Target, a transcriptional regulator from Pseudomonadota: MKHYWDSLTQQERSHLAKRVGSSAGYLRLVFTGHKKAGFTLAQKLEEETAGAVTRSELRPDIYPGADSIRPAS

Starting nanobody (VHH): QLQLVESGGGLVQPGGSLRLSCEASGFTDGISSMYWYRQAPGKQRELVAFITSNNVPFYADSVKGRFTISRDNAKNTVYLQMNSLRPEDTAIYYCVTLVYYDDRTEIYWGKGTPVTVSS

The site comprises the target's helical residues between His3 and Arg19 and a helix end and loop spanning Glu47 to Ala52. The binder's CDR2 covers target His3, Tyr4 and Ser7, CDR1 meets Thr49, Ala50 and Ala52, and CDR3 reaches Glu12, His15 and Arg19. Numbering is sequential along each chain. Substituted residues always belong to the binder, and their contact partners to the target. All structures and binding effects here are computed, not measured.

## Design 1: position 50

Asparagine stands in place of Phe50, a CDR2 residue that rests against target Tyr4, Ala52 and Ile69. The substitution is predicted to impair binding severely. No reliable binding mode emerges, probably because a small polar amide suits this hydrophobic patch poorly.

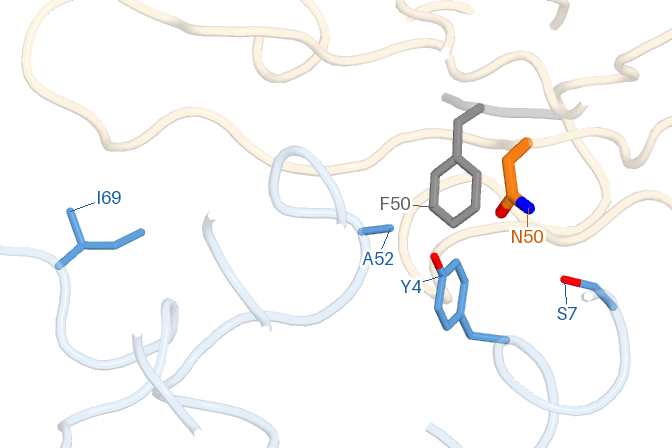
Asparagine (orange) in place of Phe50 (gray), with target Tyr4, Ala52 and Ile69 in blue. Each close-up shows one of several predicted models, with close polar atoms joined by dashes; the description keeps to bonds found in a majority of the models.

## Design 2: position 58

This design has isoleucine in place of Phe58, whose CDR2 ring contacts target His3, Tyr4, Ser7 and Pro71. The modelled interaction gets much weaker. The binder cannot be placed with confidence, suggesting that a branched chain cannot replace the flat ring.

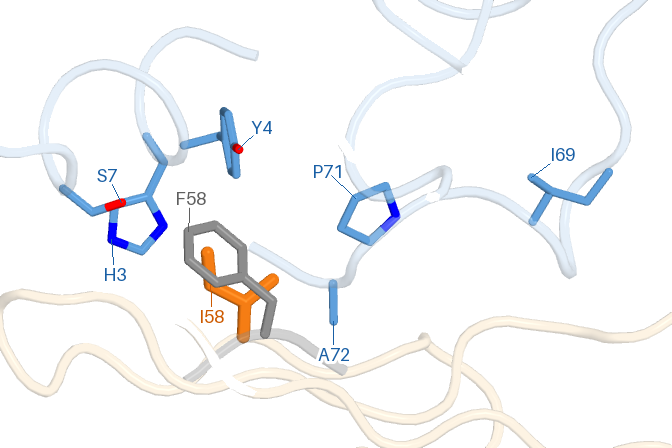
Isoleucine in place of Phe58, beside target His3, Tyr4, Ser7 and Pro71.

## Design 3: positions 35 and 50

Histidine in place of Tyr35 accompanies leucine in place of Phe50. The CDR1 tyrosine hydrogen-bonds to the target's Thr49 backbone and touches Ala50 and Ala52, next to the phenylalanine's patch. Predicted binding is essentially unchanged, and the start remains the working design. His35 keeps only Ala50 and Leu50 only Ala52, so the contacts do not explain this tolerance.

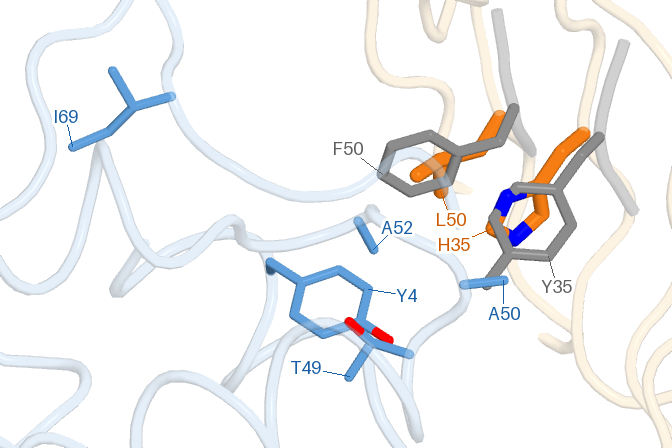
Histidine and leucine at positions 35 and 50, with target Tyr4, Thr49, Ala50 and Ala52.

## Design 4: position 54

CDR2 receives isoleucine in place of Asn54, which hydrogen-bonds to the backbone of target Ser7. The substitution is computed to be highly favorable and enters the working design. Ile54 lies against Ser7, where nonpolar packing may be worth more than a hydrogen bond that competes with water.

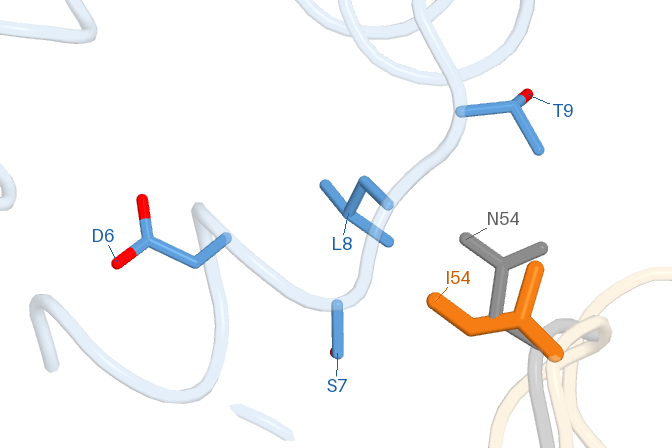
Isoleucine in place of Asn54, along target Asp6 to Thr9.

## Design 5: positions 50 and 58

Threonine in place of Phe50 is paired with tyrosine in place of Phe58. Together the original rings cover target His3, Tyr4, Ser7 and Ala52. Predicted binding falls sharply. No dependable complex results; added polarity may be responsible, but neither substitution is isolated.

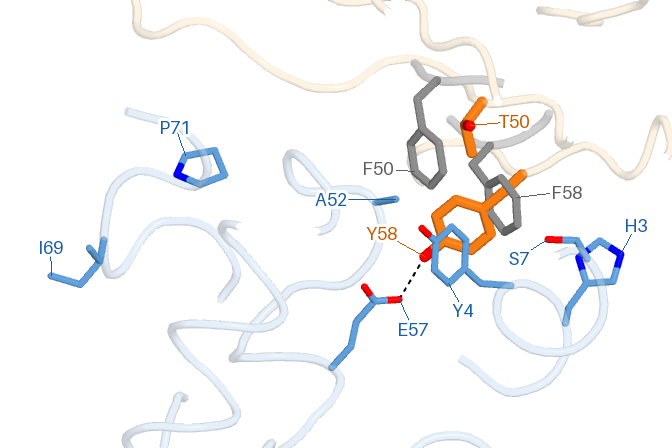
Threonine and tyrosine at positions 50 and 58, near target His3, Tyr4, Ser7 and Ala52.

## Design 6: positions 57 and 104

Alanine is in place of Pro57, which has no stable contact, and tyrosine in place of Arg104, which grazes target His15 and Arg19. The pair is computed to be unfavorable. Ala57 gains a backbone hydrogen bond with target Ala72, while Tyr104 stays peripheral. The contacts leave the decline unexplained, though CDR2 may miss proline's rigidity.

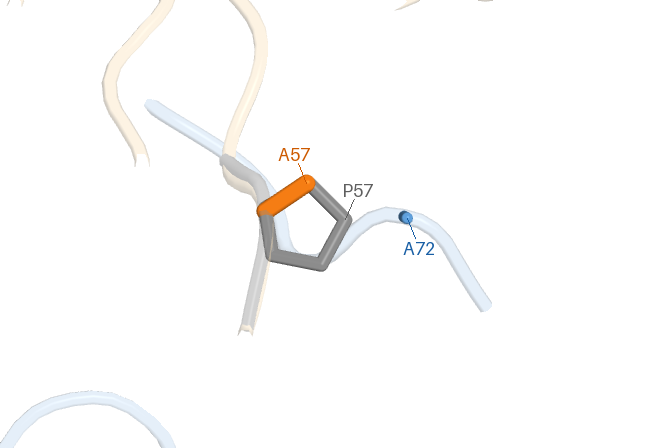
Alanine in place of Pro57, with target Ala72.

## Design 7: positions 50, 53 and 107

This design combines tyrosine in place of Phe50, alanine in place of Ser53 and threonine in place of Ile107. The old residues respectively contact target Tyr4 and Ala52, hydrogen-bond to Glu12, and touch Ala50. The modelled interaction becomes far weaker. Its geometry is uncertain, and either the deleted serine hydroxyl or the more polar packing residues could contribute.

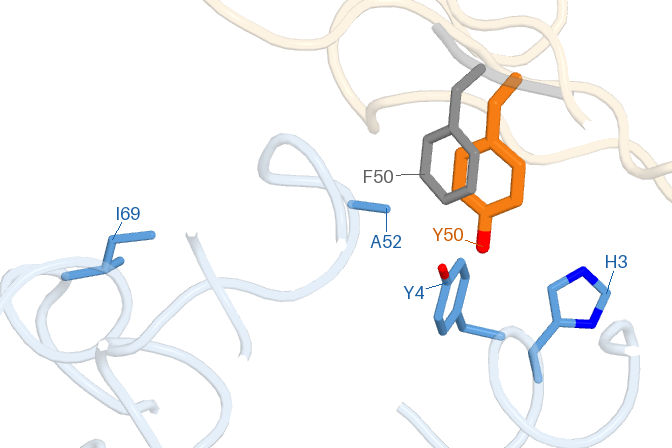
Tyrosine in place of Phe50, near target His3, Tyr4 and Ala52.

## Design 8: positions 101 and 104

CDR3 takes arginine in place of Tyr101, whose backbone bonds to target His15, and aspartate in place of Arg104, which skims His15 and Arg19. The pair is predicted to improve binding and is carried forward. Arg101 only brushes His15, but Asp104 makes a backbone hydrogen bond to it and a salt bridge with Arg19. Removing a positive charge near Arg19 plausibly helps, although the two effects are not separated.

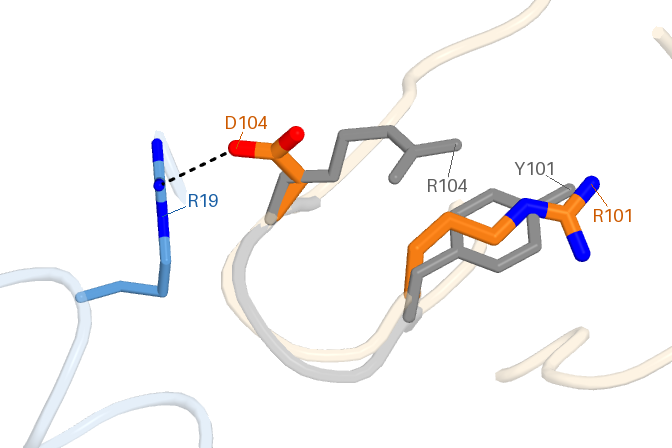
Arginine and aspartate at positions 101 and 104, with target Arg19.

## Design 9: position 58

Threonine appears in place of Phe58, which now contacts target His3, Tyr4, Ser7 and Ser73. The computed effect is unfavorable. Thr58 scarcely reaches His3, and a new bond from the binder's Asp102 backbone to target His15 apparently cannot offset the lost packing.

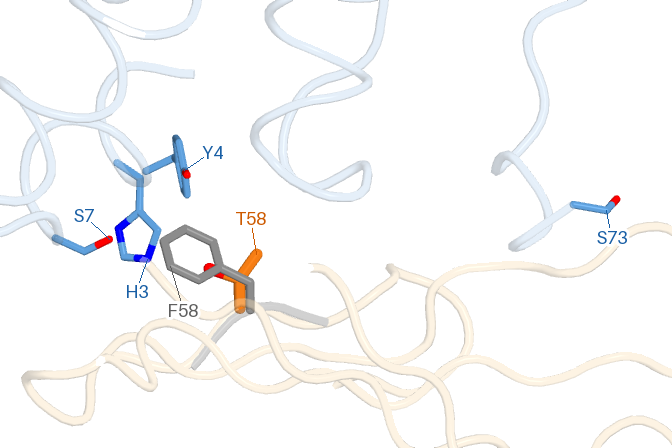
Threonine in place of Phe58, beside target His3, Tyr4, Ser7 and Ser73.

## Design 10: positions 54, 100 and 101

Arginine is in place of Ile54, leucine in place of Tyr100 and tyrosine in place of Arg101. Ile54 touches target Ser7, Tyr100 covers Glu12 and His15, and Arg101 brushes His15. Predicted binding hardly moves, so the working design stands. Arg54 bonds to the Asp6 backbone and touches Thr9 but approaches the like-charged Arg13. Leu100 keeps both partners, the Tyr101 backbone bonds to His15, and binder Thr52 loses a bond to Ser7. Gains and losses may cancel.

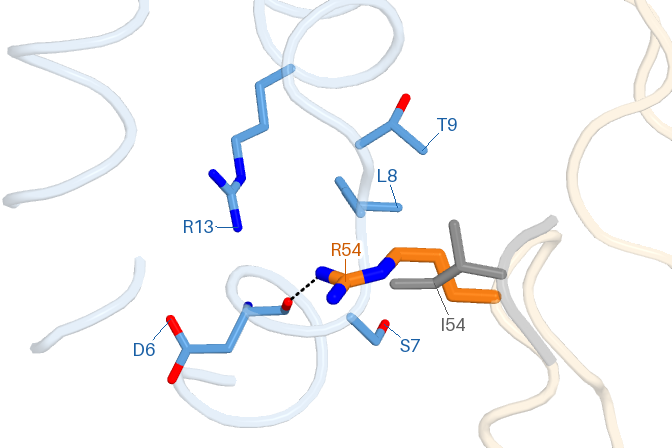
Arginine in place of Ile54, near target Asp6, Ser7, Thr9 and Arg13.

## Design 11: positions 33, 55 and 100

The substitutions are asparagine in place of Ser33, leucine in place of Asn55 and leucine in place of Tyr100. Only the tyrosine has steady partners, target Glu12 and His15. The modelled interaction gets stronger, and all three join the working design. Asn33 hydrogen-bonds to Tyr4, Leu55 makes no lasting contact, and Leu100 preserves the packing. Binder Thr52 also gains Tyr4, and the Arg101 backbone bonds to His15. Closer engagement of Tyr4 is one plausible cause.

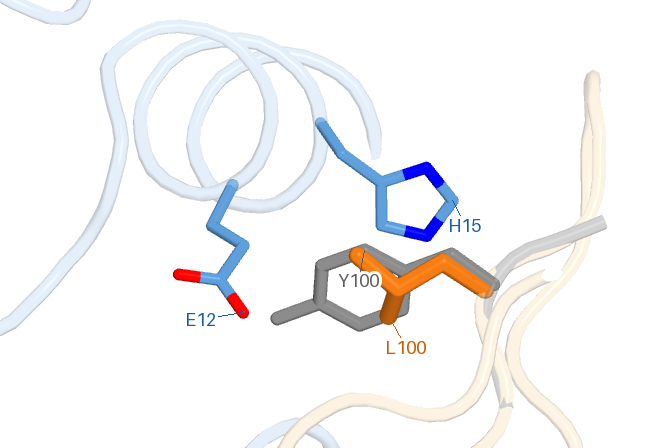
Leucine in place of Tyr100, with target Glu12 and His15.

## Design 12: position 104

Leucine stands in place of Asp104, the partner of target His15 and Arg19. The change is computed to be about neutral and is not kept. The backbone bond to His15 survives, while salt bridges vanish here and between binder Asp103 and target Lys18. Binder Phe58 gains Ile69 and Arg70, which may compensate, or the bridges may contribute little.

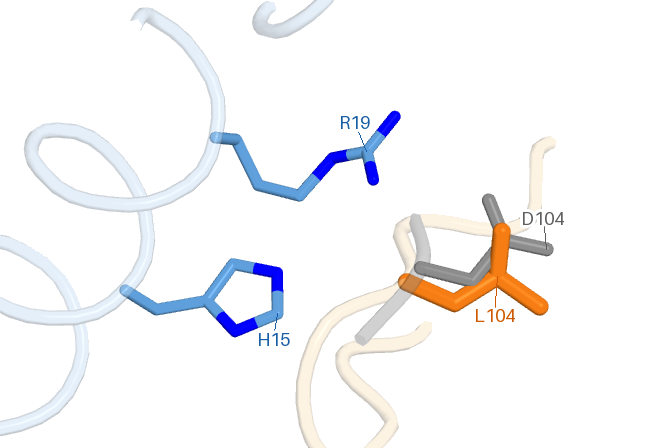
Leucine in place of Asp104, with target His15 and Arg19.

## Design 13: positions 105 and 107

CDR3 carries glutamate in place of Thr105, which hydrogen-bonds to target His15 and Glu48, and arginine in place of Ile107, which touches Ala50. The pair is predicted to impair binding greatly. No trustworthy arrangement is found. Repulsion from Glu48 and a charge against nonpolar Ala50 are both possible causes.

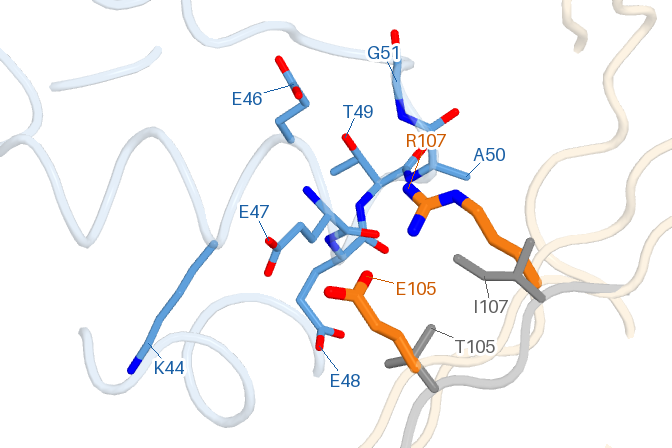
Glutamate and arginine at positions 105 and 107, overlaid on the earlier design's pose near target Glu47, Glu48 and Ala50.

## Design 14: positions 50 and 107

Proline in place of Phe50 and leucine in place of Ile107 alter the residues covering target Tyr4, Ala52 and Ala50. The modelled interaction weakens. Leu107 retains Ala50, but Pro50 has no steady partner, and binder Tyr35 and Leu98 lose Ala52 and Thr49, respectively. The whole patch appears to loosen.

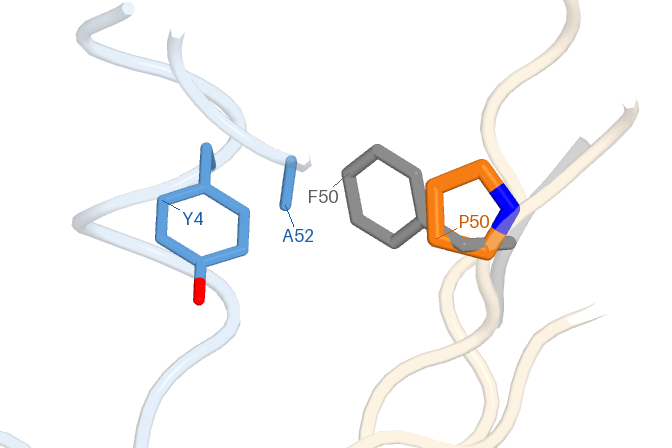
Proline in place of Phe50, with target Tyr4 and Ala52.

## Design 15: positions 50 and 52

Isoleucine is in place of Phe50 and serine in place of Thr52. Both originals touch target Tyr4, along with Ala52 and Ser7, respectively. The combination is computed to be unfavorable. Ile50 keeps Ala52, and Ser52 touches Ser7 and bonds to its backbone, but neither reaches Tyr4. Binder Tyr35 also loses Ala52 and Val56 loses His3, so thinner packing is the likely cost.

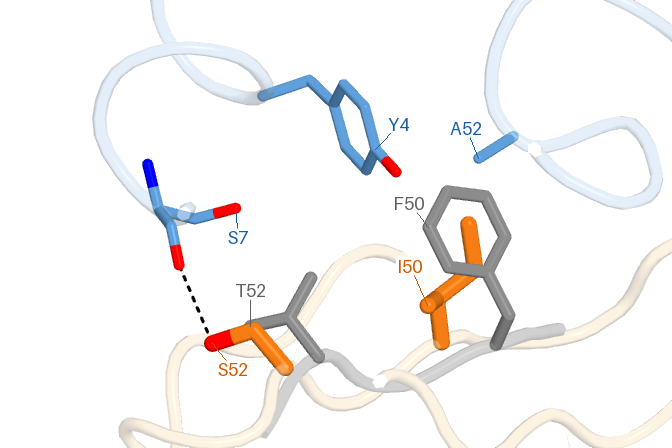
Isoleucine and serine at positions 50 and 52, with target Tyr4, Ser7 and Ala52.

## Design 16: positions 33, 50 and 104

This design has tyrosine in place of Asn33, methionine in place of Phe50 and tyrosine in place of Asp104. The first two originals engage target Tyr4, and the third His15 and Arg19. Predicted binding drops steeply. Without a credible complex, crowding around Tyr4 is only a conjecture.

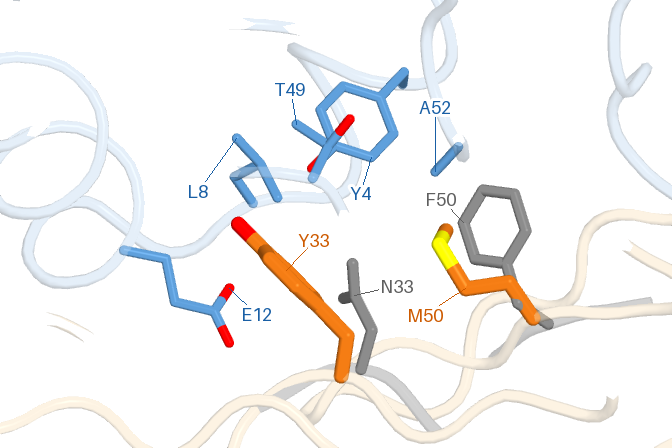
Tyrosine and methionine at positions 33 and 50, near target Tyr4, Glu12 and Ala52.

## Design 17: positions 33, 101 and 102

Glycine in place of Asn33 joins tyrosine in place of Arg101 and glutamate in place of Asp102. Asn33 bonds to target Tyr4, the Arg101 backbone bonds to His15, and Asp102 grazes His15 and Lys18. The set is predicted to impair binding. The CDR3 contacts persist, whereas binder positions 33 and 52 both lose Tyr4, a possible reason for the decline.

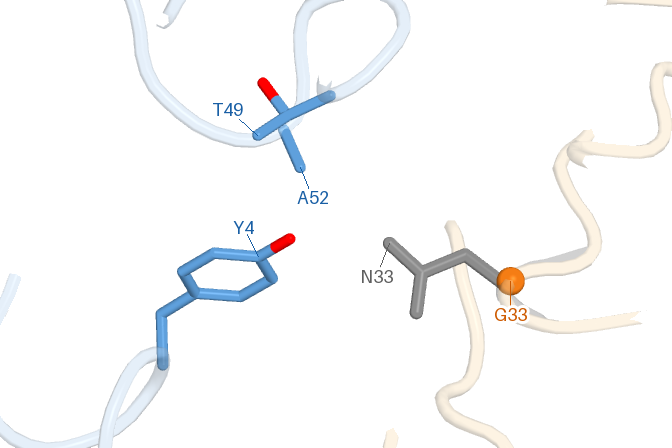
Glycine in place of Asn33, with target Tyr4, Thr49 and Ala52.

## What the predictions favor

Design 11 ranks highest, with predicted binding far better than the start. It carries Asn33, Ile54, Leu55, Leu100, Arg101 and Asp104.

Its sequence: QLQLVESGGGLVQPGGSLRLSCEASGFTDGISNMYWYRQAPGKQRELVAFITSILVPFYADSVKGRFTISRDNAKNTVYLQMNSLRPEDTAIYYCVTLVLRDDDTEIYWGKGTPVTVSS

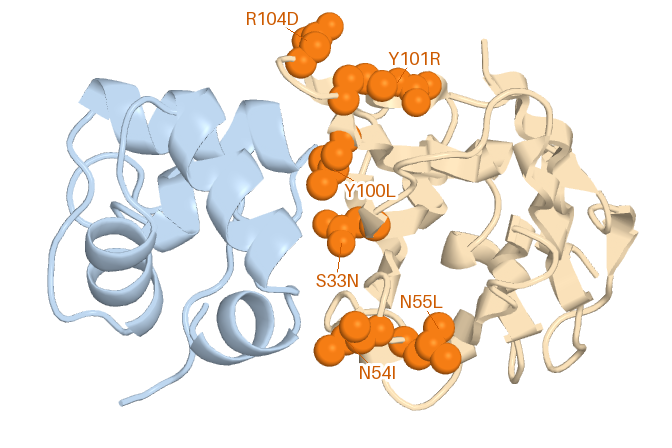
The final complex, with the target pale blue, the binder pale orange and side chains differing from the start as orange spheres.

The predictions favor a largely nonpolar CDR2 face over target His3, Tyr4, Ser7 and Ala52, built from Phe50, Thr52, Ile54, Val56 and Phe58. Single substitutions support isoleucine at 54 and phenylalanine at 50 and 58. Leucine is the only alternative seen to be tolerated at 50, and only alongside His35.

Combined substitutions suggest, less firmly, keeping hydrogen-bonding side chains at binder positions 33, 53 and 105 and an aliphatic one at 107. Position 100 accepts tyrosine or leucine, and 104 aspartate or leucine, so the salt bridge to target Arg19 appears dispensable. The predictions disfavor small polar residues at 50, loss of the ring at 58, and glutamate at 105 together with arginine at 107.